The target is an acyl carrier protein from Streptomycetaceae.

Target sequence: MTDTDHEALIRLVCQVVRLMAPQQPRAVRPADRLVGDLGFHSLALVEMSFTLEGLFSLDEMAMEDARRIVRVQDIADLVREAIEEGAGQMPSDDDLSDLAERYGTVWEPVS

Starting nanobody, numbered sequentially along the chain: QVQLQESGGGLVQAGGSLRLSCAAAGRTSDIVAVGWFRQAPGKEREFVGTMVWPGDITYYADSVKGRFIISRDNAKNTVYLQMNSLKPEDTAVYYCAALTKPPGTFLPEPYWGQGTQVTVSS

Predicted complex (target, then binder):
């Protein structure tokens, strides 16, 4: 990947995480901790893991390293490595549109 | 499509135990995780714990670790929450949620139960 492609990937991952974060933050930075800063509980992490797997077409081997993910940057690094190894690919515009529509429906009720 | 129904709630004395059930019906083979949440009056809903398969790997909120145990019975399509050493602070409506991943889709689908009341008296 070029440096421009890596930066675009990081921005995409931040947007995906923002959509899925339980606290609905206004912005997500690569350095944010998923649990400590963004409020992800374990079921939300599981949901995000399946979504990332589907969105980036990640194979089973690529997802085995997901346990080391603490920060948003770690997601971007995992996805980048998978794409570079041929174990993943960038999502289509249609996939990104589907994701945004789906996470307009909250995982749990806001109450 | 998955339907969830919690049961087993009730009134229990502090220090007691209670087991909740989350019975699943419909396309239960699509379920990849089940979580438990609770909501006390006037408070936001909070995460209690989850089980993920394959492997039946469990995760718990710190407030319930060591006291609550998630298990399942595959033959009955039922996930349980065993609640031990109950405290008045555990009083809430308890909800189960299932996360599904249907074949031919890339996005998981969540489903929620209706909730069951647990009341812990001092």
């Amino acid at each position: 990947m070029t440096d421009t492609d890596h930066e675009a990937l990081i921005r995409l991952v931040c947007q995906v995480v923002r959509l899925m974060a339980p606290q609905q933050p206004r912005a997500v930075r690569p350095a944010d901790r998923l649990v400590g800063d963004l409020g992800f509980h374990s079921l939300a992490l599981v949901e995000m893991s399946f979504t990332l797997e589907g969105l980036f077409s990640l194979d089973e081997m690529a997802m085995e390293d997901a346990r080391r993910i603490v920060r948003v940057q770690d997601i971007a690094d995992l996805v980048r490595e998978a794409i570079e190894e041929g174990a993943g690919q960038m999502p289509s515009d249609d996939d990104l549109s589907d994701l945004a529509e789906r996470y307009g429906t909250v995982w749990e009720p806001v109450s | 499509q998955v339907q969830l129904q919690e049961s087993g709630g009730g009134l229990v004395q502090a220090g007691g135990s209670l087991r909740l059930s989350c019975a699943a019906a419909g396309r239960t083979s699509d379920i990849v995780a089940v979580g438990w949440f609770r909501q006390a009056p006037g408070k936001e809903r909070e995460f209690v714990g989850t089980m993920v398969w394959p492997g039946d790997i469990t995760y718990y909120a710190d407030s319930v670790k060591g006291r609550f145990i998630i298990s399942r019975d595959n033959a009955k399509n039922t996930v349980y929450l065993q609640m031990n050493s109950l405290k008045p602070e555990d009083t809430a409506v308890y909800y189960c949620a299932a996360l599904t991943k249907p074949p031919g889709t890339f996005l998981p689908e969540p489903y929620w139960g209706q909730g069951t009341q647990v009341t812990v008296s001092s």

All structures and binding changes described here are computed predictions, not laboratory measurements.

As far as predicted binding goes, the first swap, Pro110→Tyr in the binder's CDR3, is beneficial. Proline makes no lasting contact, whereas tyrosine lies against the target's Leu43 and Glu47 and forms a hydrogen bond with the glutamate. Elsewhere, the binder's Thr50 gains hydrogen bonds to the target's Ser42 and Leu43 backbone, and its Lys101 pairs with the target's Glu53. Tyr110 enters the working design.

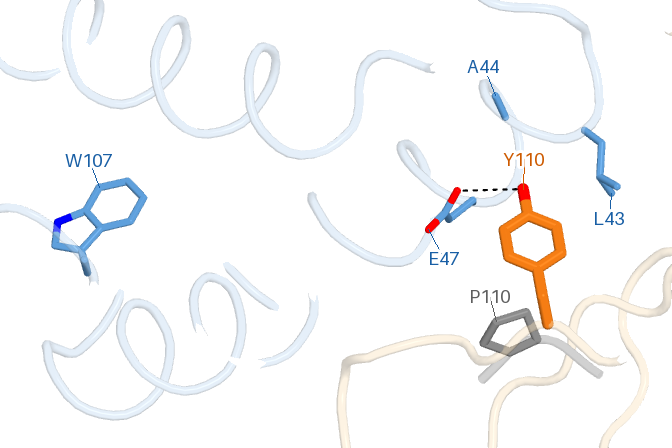
Pro110→Tyr beside the target's Leu43, Ala44, Glu47 and Trp107, with the old side chain gray, the new one orange and target residues blue. Throughout, dashed lines are the polar contacts of just the one model drawn; some don't hold up in repeat predictions, and the text doesn't count them.

With Leu107→Gln in place in CDR3, predicted binding falls. Leucine rests against the target's Asp98, Leu99 and Arg102, and glutamine retains only the arginine. A polar amide is probably a poor substitute on the nonpolar parts of these side chains, and leucine stays.

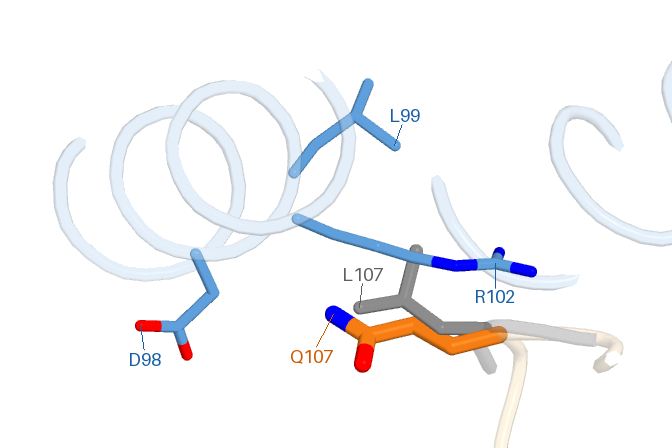
Leu107→Gln with the target's Asp98, Leu99 and Arg102.

The next step assesses Pro108→Ala, and the variant is predicted to bind as strongly as the working design. Alanine gives up proline's contacts with the target's Glu47 and Thr51 but keeps the backbone hydrogen bond to its Arg102. The ring seems to contribute little, and the swap is not adopted.

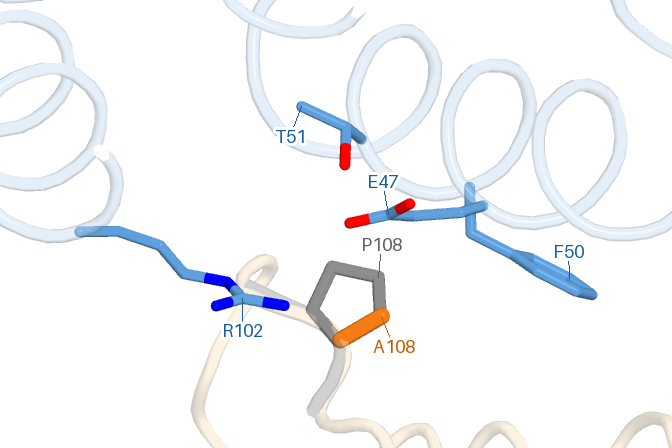
Pro108→Ala with the target's Glu47, Phe50, Thr51 and Arg102.

With Val52→Ile in CDR2, modelled binding is about the same as for the working design. Both side chains meet the target's Val46, and the extra carbon finds no new partner. The salt bridge from the binder's Lys101 to the target's Glu53 disappears without evident cost. Valine is retained.

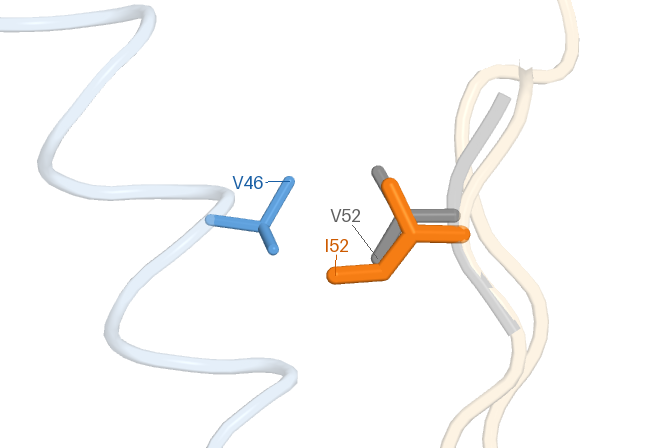
Val52→Ile with the target's Val46.

For predicted binding, Tyr110→Arg is neutral. Arginine replaces tyrosine's packing and hydrogen bond with a salt bridge to the target's Glu47, while other CDR3 contacts shift. Both residues reach this glutamate, which the original proline does not, so engaging it may be what counts. The working design keeps tyrosine.

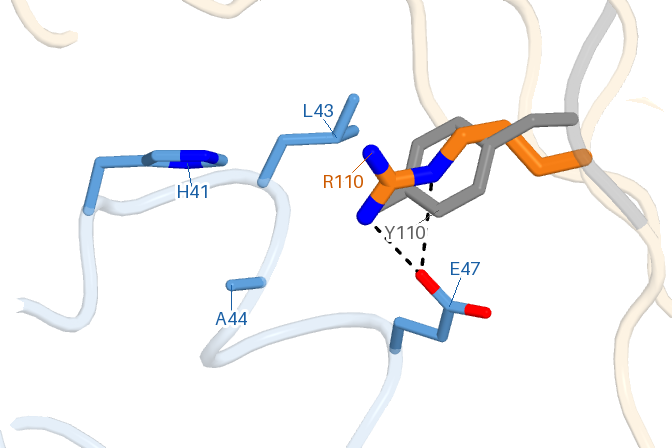
Tyr110→Arg with the target's His41, Leu43, Ala44 and Glu47.

With Val32→Ile in CDR1, computed binding stays level. Either branched side chain leans on the ring of the target's Phe50. Valine apparently supplies enough nonpolar surface already, and it remains.

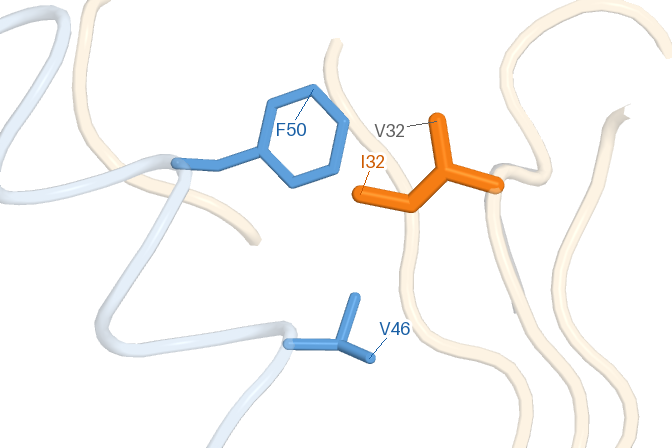
Val32→Ile with the target's Val46 and Phe50.

The Ala33→Trp variant, also in CDR1, is predicted to bind far less strongly than the working design. Alanine only grazes the target's Leu43 and Val46, and tryptophan presses against both. However, the binder's framework residues Phe37 and Phe47 lose the target's His41, and its Thr50 loses the hydrogen bond to Ser42. The bulky indole probably pushes the target out of position, so alanine is kept.

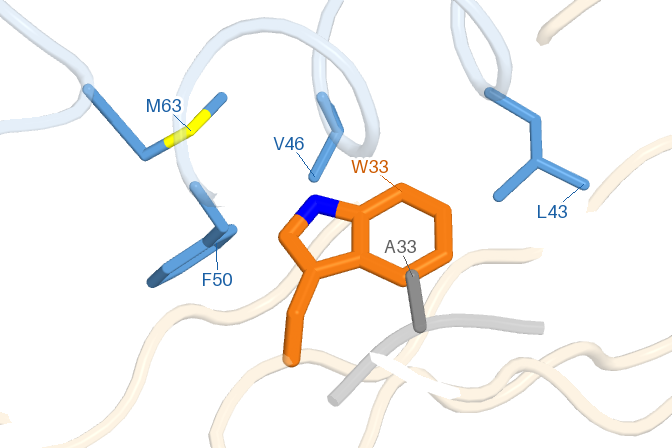
Ala33→Trp with the target's Leu43, Val46, Phe50 and Met63.

With Leu107→Arg, predicted binding is weaker than for the working design. Arginine forms a salt bridge with the target's Asp98, but it brings a positive charge close to the target's Arg102 and gives up leucine's packing. The binder's neighboring Phe106 also loses the target's Thr51 and Leu55. Like glutamine, arginine fails to reach the target's Leu99, suggesting that this site needs nonpolar contact. Leucine again stays.

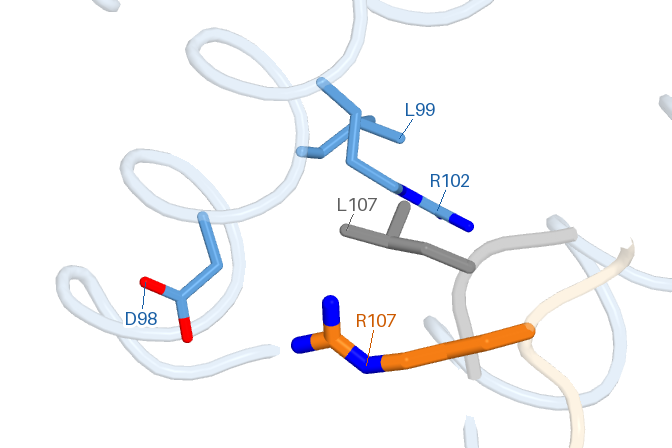
Leu107→Arg with the target's Asp98, Leu99 and Arg102.

As far as modelled binding goes, Glu109→Gln in CDR3 is neutral. The salt bridge to the target's Arg102 dwindles to a glancing contact. The ion pair seems dispensable, perhaps because water competes well for both charges. The working design is unchanged.

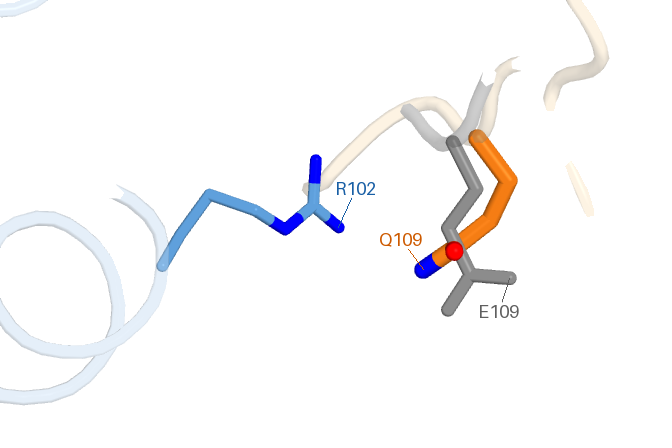
Glu109→Gln with the target's Arg102.

With Pro108→Met in place, predicted binding rises. Methionine preserves the contact with the target's Glu47 and the backbone hydrogen bond to Arg102, and it trades Thr51 for Phe50. Its long, flexible side chain plausibly settles against that aromatic ring in a way that proline and alanine cannot. The binder's Lys101 again loses its salt bridge, yet the variant becomes the working design.

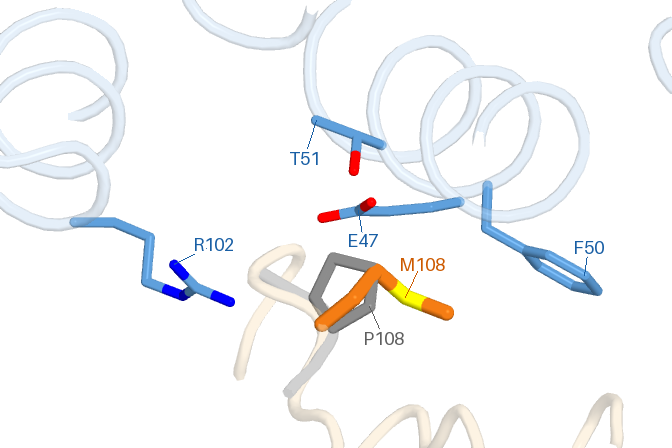
Pro108→Met with the target's Glu47, Phe50, Thr51 and Arg102.

The following step assesses Met108→Tyr, which is expected to bind less strongly than the working design. Tyrosine also touches the target's Phe50 and keeps the backbone bond, but it exchanges Glu47 for Thr51. Farther off, the binder's Thr50 loses its hydrogen bonds to the target's Ser42 and Leu43. Reaching the phenylalanine is thus not enough, and a rigid ring may shift the whole fit. Methionine is retained.

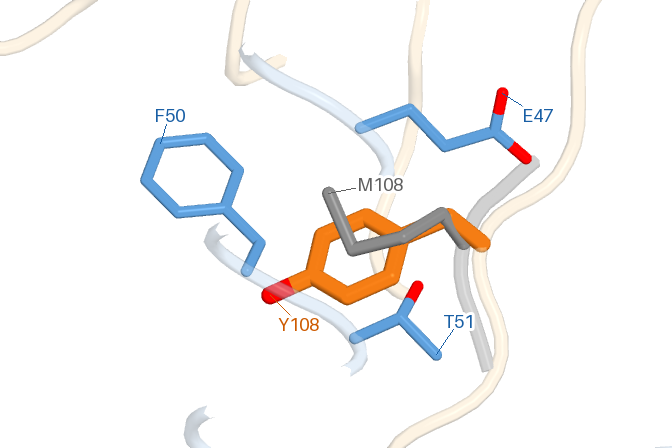
Met108→Tyr with the target's Glu47, Phe50 and Thr51.

With Pro54→Glu in CDR2, predicted binding is stronger than for the working design. Neither residue makes lasting contact with the target, and the binder's Val52 even loosens its hold on the target's Val46. The contacts do not explain this gain. Glu54 is carried forward.

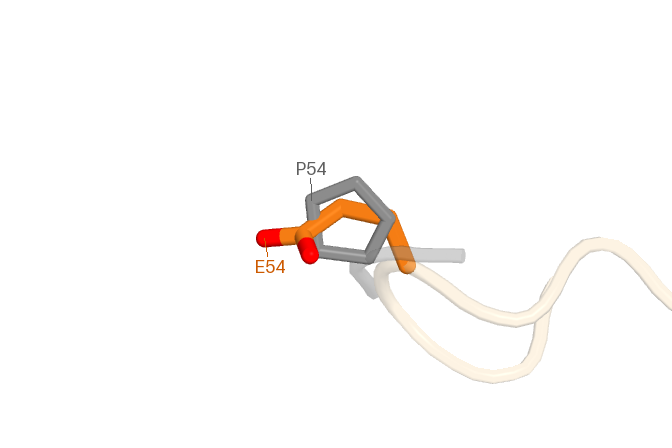
Pro54→Glu, with no target residue near enough to be drawn.

For computed binding, Val52→Ser is detrimental. Valine now only brushes the target's Val46, and serine has no persistent contact at all. Since isoleucine is tolerated in the earlier step, a branched nonpolar side chain may matter here, either to cover the target's valine or to support CDR2. Valine stays.

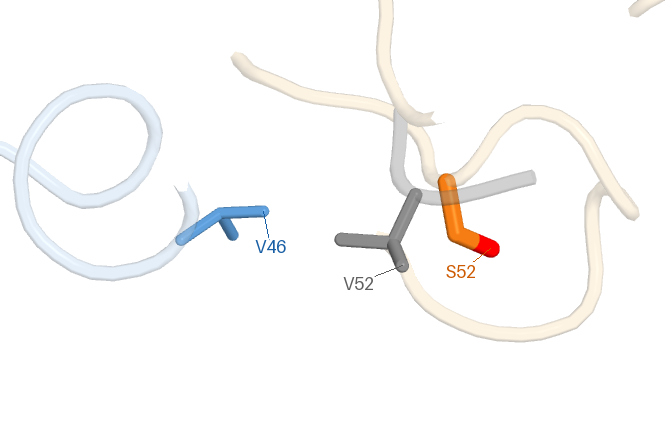
Val52→Ser with the target's Val46.

With the binder's Leu99→Tyr in CDR3, predicted binding falls sharply. Leucine nestles among the target's Leu43, Val46 and Glu47, and tyrosine loses the valine. The binder's Tyr110 also comes away from the target's Leu43, and its Leu107 from Arg102. The longer, flat side chain probably misfits this spot and displaces the rest of the loop. The swap is set aside.

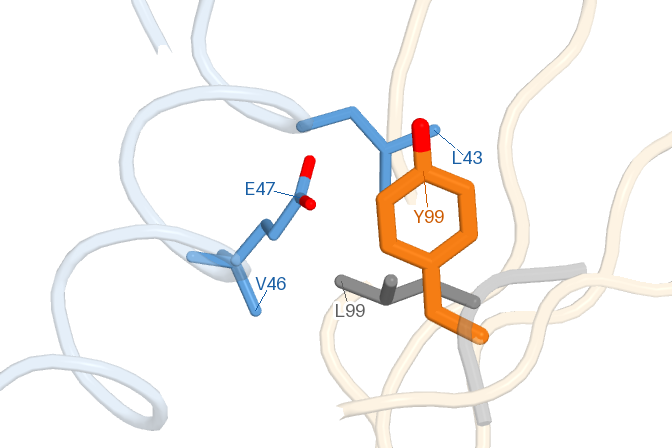
The binder's Leu99→Tyr with the target's Leu43, Val46 and Glu47.

The Phe106→Val variant, in CDR3, is predicted to bind as strongly as the working design. Valine keeps the target's Gly54, Leu55 and Asp95 but no longer reaches its Thr51 and Leu99. The binder's Glu109 pairs with the target's Arg102 in this variant. A smaller nonpolar group appears adequate, though it brings no advantage, and phenylalanine remains.

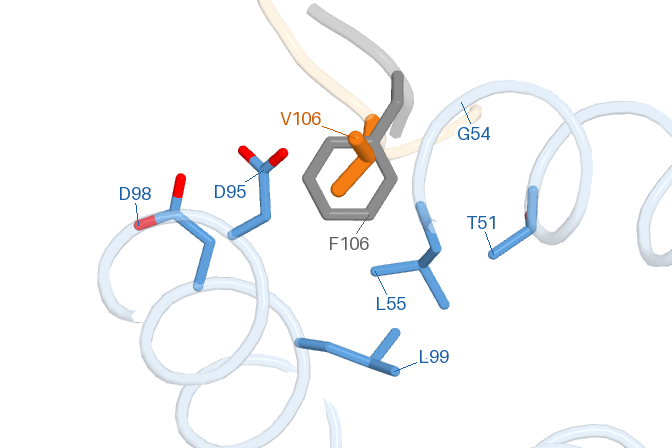
Phe106→Val with the target's Thr51, Gly54, Leu55, Asp95, Asp98 and Leu99.

With Thr50→His in CDR2, modelled binding is weaker than for the working design. Histidine keeps the hydrogen bonds to the target's Ser42 and Leu43 backbone and even adds packing against the serine. The contacts therefore do not account for the loss, although a larger ring may be harder to accommodate. Threonine is kept.

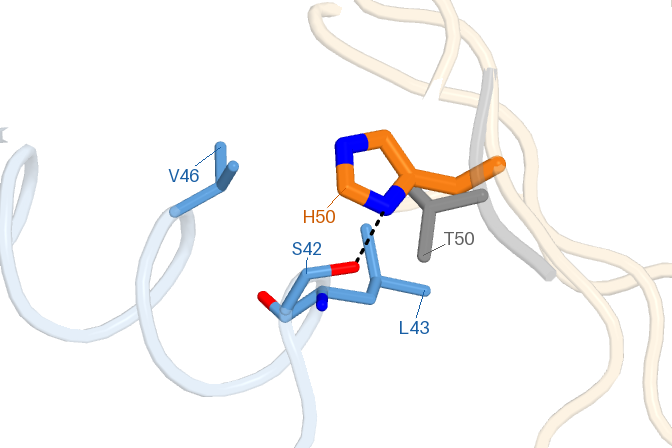
Thr50→His with the target's Ser42, Leu43 and Val46.

The best design overall combines Pro54→Glu, Pro108→Met and Pro110→Tyr. It is predicted to bind far better than the starting nanobody, and its interface is modelled with confidence.

Final sequence: QVQLQESGGGLVQAGGSLRLSCAAAGRTSDIVAVGWFRQAPGKEREFVGTMVWEGDITYYADSVKGRFIISRDNAKNTVYLQMNSLKPEDTAVYYCAALTKPPGTFLMEYYWGQGTQVTVSS

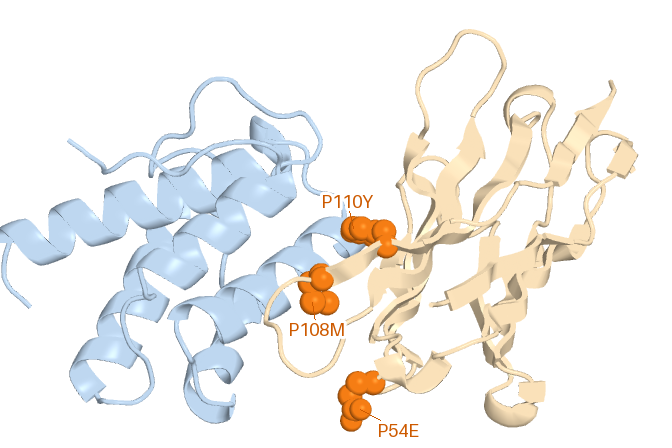
The final complex, with the target pale blue, the binder pale orange and the side chains that differ from the start as orange spheres.

The predictions favor a binder that fits closely along the target's helix from Ser42 to Leu55 and extends to the helix bearing Asp95, Leu99 and Arg102. At the start of the first helix, they favor a compact hydrogen-bonding threonine at binder position 50, with framework Phe37 and Phe47 against the target's adjacent His41. Around the target's Leu43 and Val46, they favor alanine at binder position 33, leucine at 99 and valine or isoleucine at 52. The target's Glu47 is well served by tyrosine or arginine at 110, and its Phe50 by flexible methionine at 108 and a branched nonpolar residue at 32. Toward the second helix, leucine is preferred at 107, while 106 accepts phenylalanine or valine. Glutamate at 54 is favored over proline for reasons the contacts leave open.

The predictions weigh most heavily against large aromatic residues at binder positions 33 and 99. They also disfavor tyrosine at 108, histidine at 50, serine at 52 and polar or positively charged residues at 107. The salt bridges from the binder's Lys101 and Glu109 appear optional, and an added contact seems of little use when it disturbs the fit around it.